Reshaping a nanobody against a halobacterial RiPP protein

The target is a CGCGG family rSAM-modified RiPP protein from Halobacteria, or possibly one domain of it.

Target sequence: MTTDSRPADHDRETPDSATDRVHDTSWSANLEHPRHAADRDLVVSEAVAAVEHTTAGHHVNLVTHGDHGHPETYLYDALAERFDGVAYEYVEQCGCGGHVTRVYVE

The binder is a nanobody, numbered sequentially along its chain rather than by an antibody scheme.

Starting sequence: EVQLVESGGGLVQPGGSLRLSCAASGVTFRDYAMGWFRQAPGKGREFVATHSYIRNYYRTNYADSVKGRFTISRDNAGNSVYLQMNSLRAEDTAVYYCLFRRLFVFRGGSRPSYWGQGTQVTVSS

This is the structural model for those sequences.
Amino acid sequence: MTTDSRPADHDRETPDSATDRVHDTSWSANLEHPRHAADRDLVVSEAVAAVEHTTAGHHVNLVTHGDHGHPETYLYDALAERFDGVAYEYVEQCGCGGHVTRVYVE
Amino acid sequence: EVQLVESGGGLVQPGGSLRLSCAASGVTFRDYAMGWFRQAPGKGREFVATHSYIRNYYRTNYADSVKGRFTISRDNAGNSVYLQMNSLRAEDTAVYYCLFRRLFVFRGGSRPSYWGQGTQVTVSS
């Protein structure tokens, strides 16, 4: 018999989350879940994963949790250290409070 | 080498105006952002405004706290940005830092970002 089957899905991190899958179209990564609010390093690591999994010729919109402020202050240097051949821009703060950075993978 | 020269800070009464300037030298005129962040005592740097050019598109962004009061602009040569600050409030008191950021990144190349030395804006009766 098993007692741990489904109701606590957030207790299990899976490799098939949106930032762990390869995207061959342009897309948006939601990095403003409650777990992101509590953990800025998680925002950075999942932003990096989102860019890694975006195919050349496409972009990803990184929607980062507003509690960490503008991503220029903590994210953009990390992206610059990890990637060649990307371009990126700050687009807007959405009505949800999240900050939108668009990364173009070239 | 990118160099940033800021000017225009000072002491002003509430409701007054100031114009900040930031001149960049040693820059290319492609795929960059320039703008302003500010830091009040005991706080981290906060976004104020940016003007960027990437993929043949210009974009401006403002913090909600300054929309309608502050205007970012750049000169025709594109190597200076200005921040017109109107209807100033005590909460705008901070050191204002100019940012230059390259928006296309090549590992092993030039630094991706540069900050100015800061210019003090004080809004006080």

The site joins an acid-rich target helix, spanning E72 to R82, to a strand running from V86 to E92. The nanobody's CDR3 pairs with that strand and reaches across the helix, while CDR2 lies near target E89 and Y104. All structures and effects described here come from computer prediction, not measurement. Each mutant is compared with the template, the best design up to that point.

The first mutant is V105→D/F106→M in CDR3. V105 rests against target A80 and Y88 and makes backbone hydrogen bonds to G85 and V86, while F106 only grazes D84. Predicted binding is far weaker. No reliable complex emerges, perhaps because aspartate brings charge into a nonpolar spot, although the methionine could also contribute.

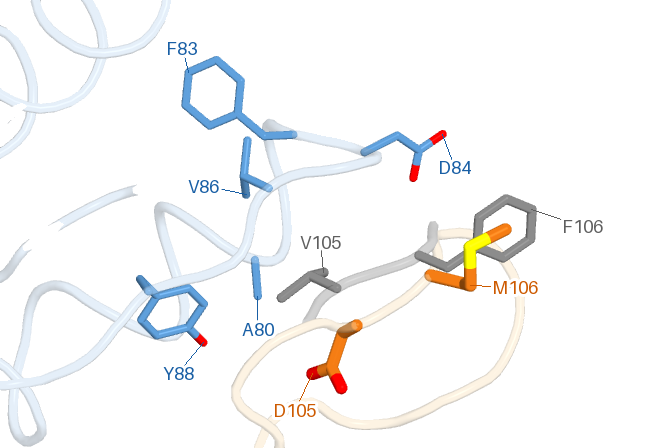
V105→D/F106→M overlaid on the template's pose near target A80, D84 and Y88, with old side chains gray, new ones orange and target residues blue. Here and below, any dashes link polar atoms that lie close in one sampled model; the text goes by what most predictions agree on, which may be fewer bonds.

L99→I changes a CDR3 leucine that leans on target E72. This swap is expected to reduce affinity sharply, and the nanobody loses its defined placement. Isoleucine is the same size but branches closer to the backbone, so shape probably matters here beyond hydrophobicity.

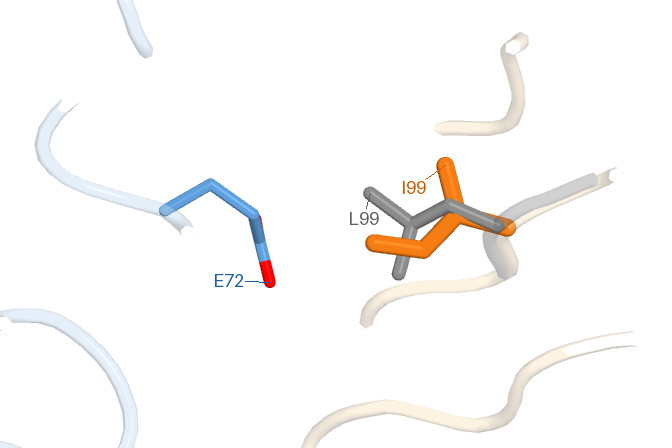
L99→I beside target E72.

I54→S/F104→W/P112→G alters the CDR2 residue against target E89, the CDR3 ring lying along G85, V86 and A87, and the proline against A80. Together the swaps are predicted to be harmless but no help, so the template stays. The tryptophan adds a contact with target E106, but S54 hardly reaches E89, G112 has no lasting partner, and binder R107 loses its hydrogen bonds to the backbone of E81 and R82. Gains and losses may cancel.

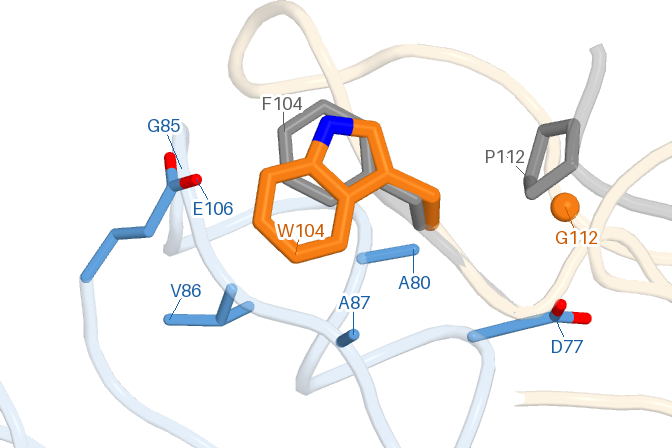
F104→W and P112→G with target A80, G85, V86, A87 and E106.

V105→Y/F106→R replaces the valine against target A80 and Y88 and the phenylalanine skimming D84. The mutant ranks higher and becomes the template. Y105 keeps the backbone bonds and the A80 contact, though not the one with Y88, and R106 merely brushes D84 and G85. These contacts do not explain the gain, though added positive charge may suit this acidic target.

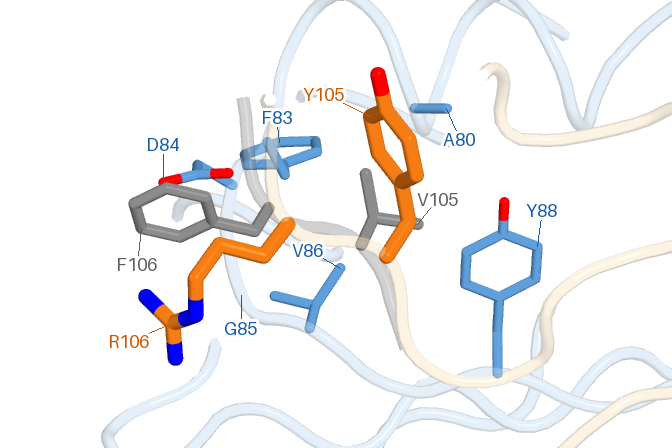
V105→Y/F106→R near target A80, D84, G85 and Y88.

Y57→Q/L99→I/Y105→N changes a CDR2 tyrosine with no stable partner, the leucine on target E72 and the tyrosine on A80. Predicted binding drops steeply, with no dependable arrangement of the two chains. L99→I was damaging by itself, so this says little about the other swaps.

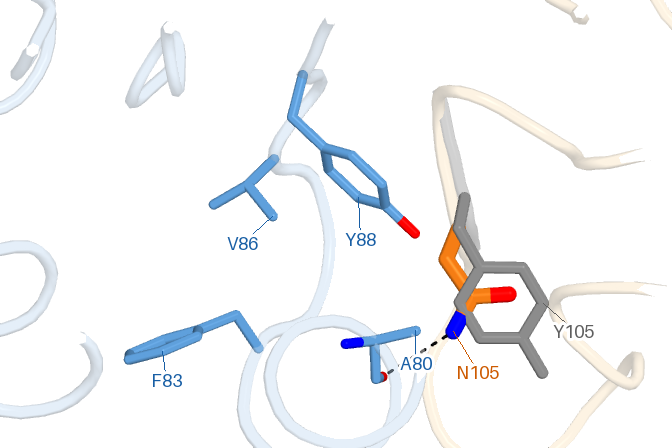
Y105→N among target A80, F83, V86 and Y88.

P112→I replaces the CDR3 proline that sits against target A80. It is predicted to be very harmful, leaving the binding geometry uncertain. Because glycine was tolerated here in an earlier combination, the problem is more likely isoleucine's branched bulk beside the helix than the loss of proline's rigidity.

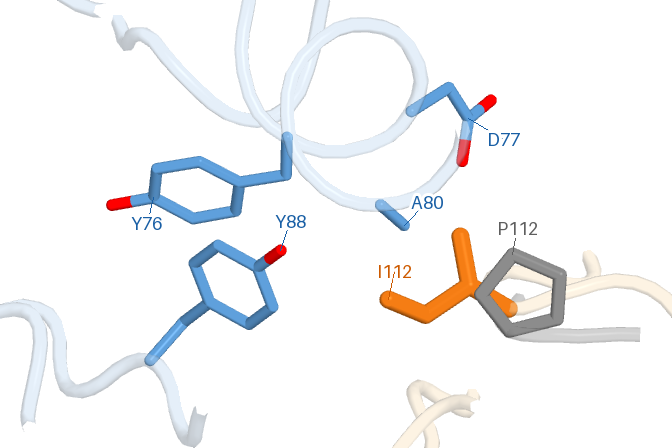
P112→I near target Y76, D77, A80 and Y88.

G108→R adds a long, charged side chain at a CDR3 position with no consistent target contact. The mutant ranks far lower and yields no trustworthy complex. In this template, the loop may need glycine's flexibility or lack room for arginine.

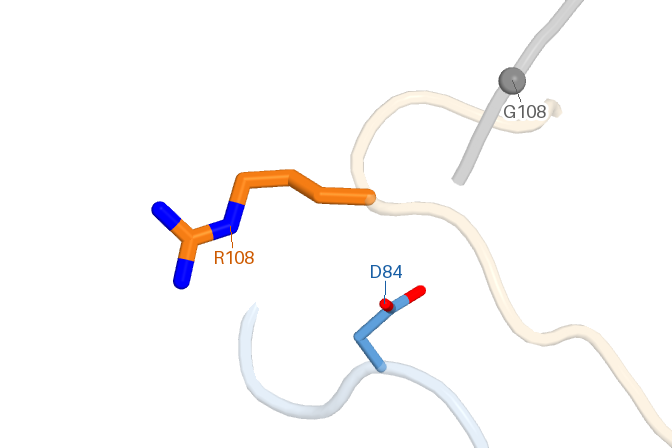
G108→R overlaid on the template's pose near target D84.

R59→V/R101→Y/R106→N removes three arginines. R59 in CDR2 forms a salt bridge with target E89 and touches V91. R101 in CDR3 forms salt bridges with E72 and D77, lies against Y76 and Y88, and hydrogen-bonds to Y88, whereas R106 is peripheral. Affinity is expected to fall greatly, and no convincing complex forms. Lost charge pairing is a plausible cause, but no single swap can be blamed.

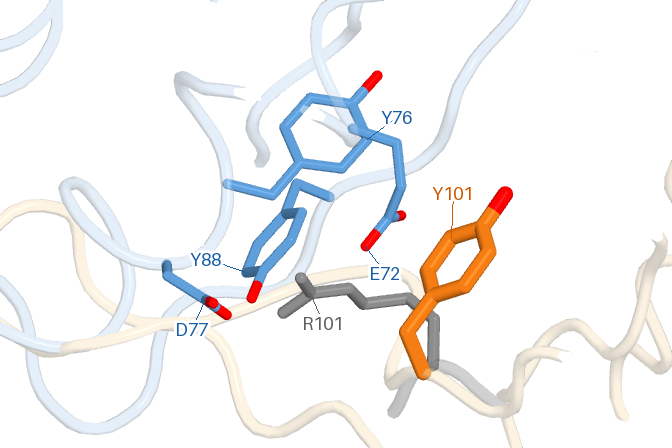
R101→Y overlaid on the template's pose among target E72, Y76, D77 and Y88.

R55→S/Y105→T/S113→E changes the CDR2 arginine against target Y104, the tyrosine on A80, and a CDR3 serine that hydrogen-bonds to D77. Predicted binding is much weaker, without a settled position for the nanobody. Glutamate beside D77 would invite repulsion, and the shorter side chains at 55 and 105 may also give up useful contact.

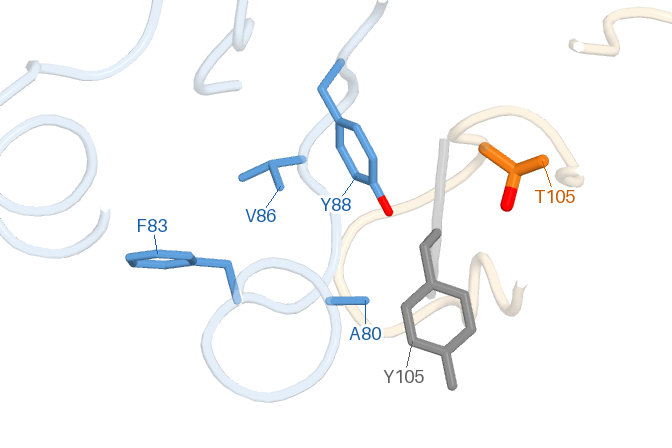
Y105→T overlaid on the template's pose near target A80, F83, V86 and Y88.

R101→Y/F104→N/R106→E swaps the arginine paired with target E72 and D77, the ring along G85 to A87, and the arginine near D84. The combination is predicted to be severely harmful. Its placement is unreliable, plausibly because it removes salt bridges and nonpolar surface while adding an acid near an acidic target.

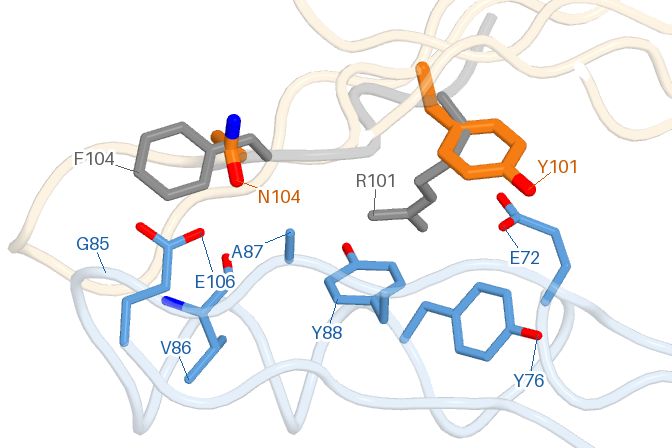
R101→Y and F104→N with target E72, Y76, V86, A87 and Y88.

Y57→R replaces the CDR2 tyrosine that has no regular contact with the target. This swap is expected to enhance affinity and is carried forward. R57 forms a salt bridge with target E89 and a hydrogen bond to target Y104, which apparently outweigh its closeness to the like-charged target R102. As the only change, it can take the credit.

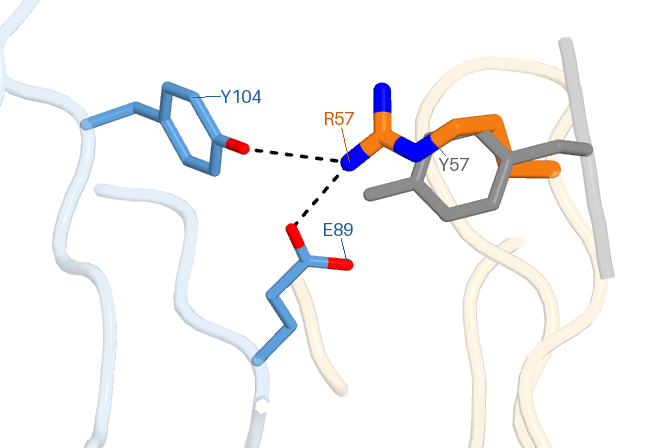
Y57→R beside target E89 and Y104.

L99→S/R101→K/R107→I changes the leucine on target E72, the arginine bridging E72 and D77, and the CDR3 arginine that hydrogen-bonds with E81 and D84. The mutant ranks much lower, and its complex is poorly defined. Lysine keeps the charge but lacks arginine's flat, multiply bonding tip, although either accompanying swap could also be responsible.

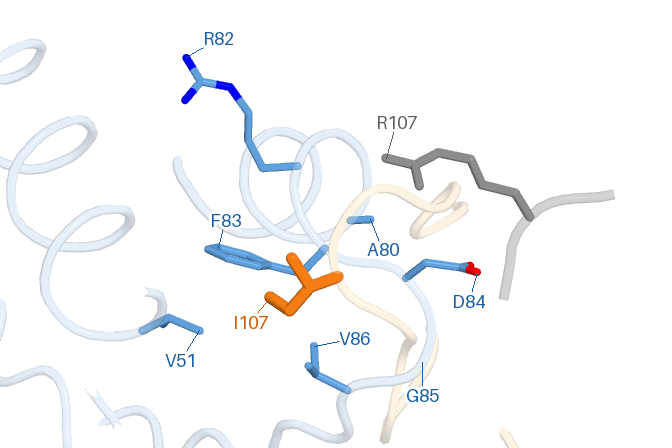
R107→I overlaid on the template's pose near target A80, R82, F83 and D84.

L103→S/Y105→L/G108→R changes a CDR3 residue paired through its backbone with target Y88, the tyrosine on A80, and the glycine without a partner. Predicted binding is stronger, making this the new template. S103 keeps the backbone bond, and L105 nestles among target L79, A80, V86 and Y88. R108 lies against E81, R82 and F83, binder G109 gains a backbone bond to A80, and I54 reaches target Y88 and Y104. In exchange, R101 loses its salt bridge to D77 and R107 its hydrogen bonds.

G108→R was harmful alone on an earlier template, so its effect evidently depends on context. The smaller leucine may let the loop settle differently and make room for it, but the swaps at 103 and 57 could matter too.

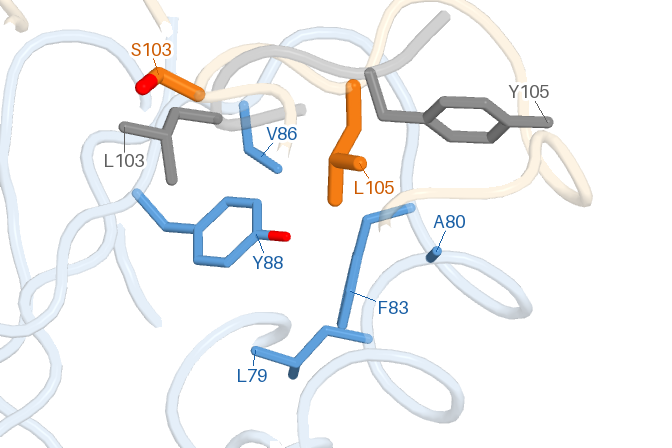
Y105→L and L103→S with target L79, A80, F83, V86 and Y88.

I54→L/S103→V/R107→G alters the isoleucine against target Y88, E89 and Y104, the serine paired with Y88, and an arginine now only skirting A80, F83 and D84. These swaps are expected to reduce affinity. L54 trades Y88 for A87, and V103 keeps the backbone bond. Binder R59 and R101 add contact with E89 and E72, but F104 loses G85, R108 loses R82, and G109 loses its bond to A80. The loop seems to sit less snugly, perhaps because R107 helped shape it.

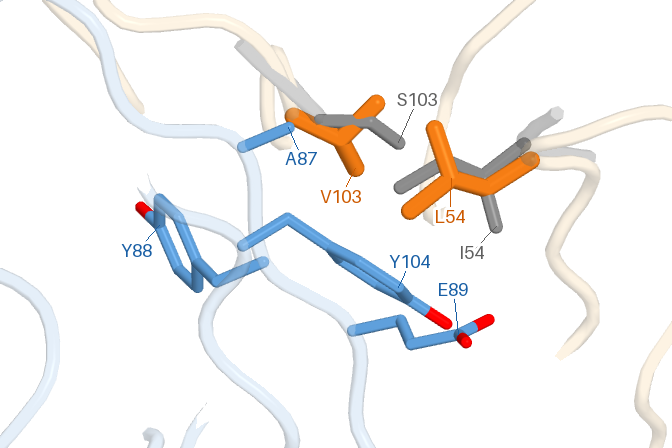
I54→L and S103→V near target A87, Y88, E89 and Y104.

R59→N/R101→K replaces the arginines that form salt bridges with target E89 and E72, respectively. Predicted binding is far weaker, with no credible docked structure. Keeping a positive charge at 101 is not enough to save this pair, though the loss of R59 might alone account for that.

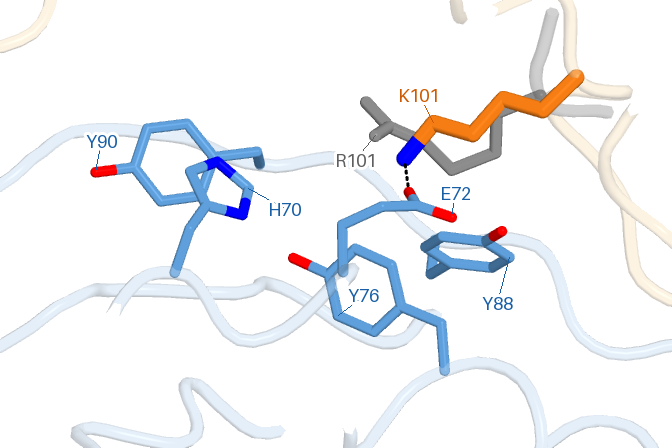
R101→K among target H70, E72, Y76, Y88 and Y90.

R102→Y changes a CDR3 residue whose backbone hydrogen-bonds to target Y88. It ranks about level with the template and is not adopted. The tyrosine has only a faint contact with Y88, while binder I54 gains A87, L105 gains F83, and P112 loses D77. The side chain at 102 probably contributes little directly.

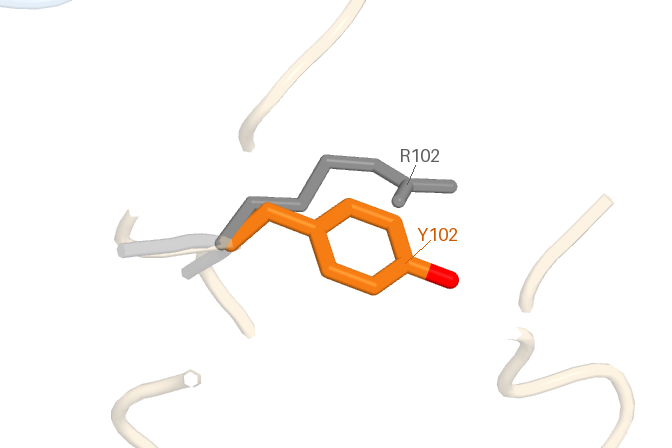
R102→Y, with no target residue close enough to be drawn.

The best design overall carries Y57→R/L103→S/V105→L/F106→R/G108→R. It ranks far above the start, and its interface is predicted with confidence. R57 is not among its steady contacts, however, so the bonds that accompanied that swap may not persist.

Final sequence: EVQLVESGGGLVQPGGSLRLSCAASGVTFRDYAMGWFRQAPGKGREFVATHSYIRNRYRTNYADSVKGRFTISRDNAGNSVYLQMNSLRAEDTAVYYCLFRRSFLRRRGSRPSYWGQGTQVTVSS

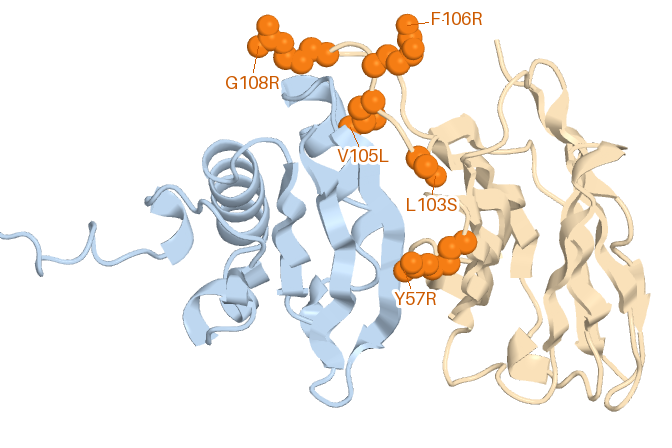
The final complex, with the target pale blue, the binder pale orange and side chains that differ from the start as orange spheres.

The predictions favor a binder whose CDR3 pairs its backbone with target G85, V86 and Y88. Position 104 suits an aromatic ring along that strand. Position 105 suits a hydrophobic side chain, with leucine reaching most fully between helix and strand. Against the helix, the preferred residues are leucine at 99, arginine at 101 to pair with target E72, and a compact residue such as proline at 112. Framework F37, F47 and W115 cover the region around target H70 and E72, though they were never varied.

In CDR2, the predictions favor I54 against the strands and arginines at 55, 57 and 59 near target E89, Y104 and E106. Binder position 102 looks permissive, while arginine at 108 is favored only alongside the other final swaps. The clearest things to avoid are isoleucine at 99 or 112. Replacing R59 or R101, putting small polar residues at 105, and adding acids near this acidic surface also look unfavorable, although that evidence comes only from combined swaps.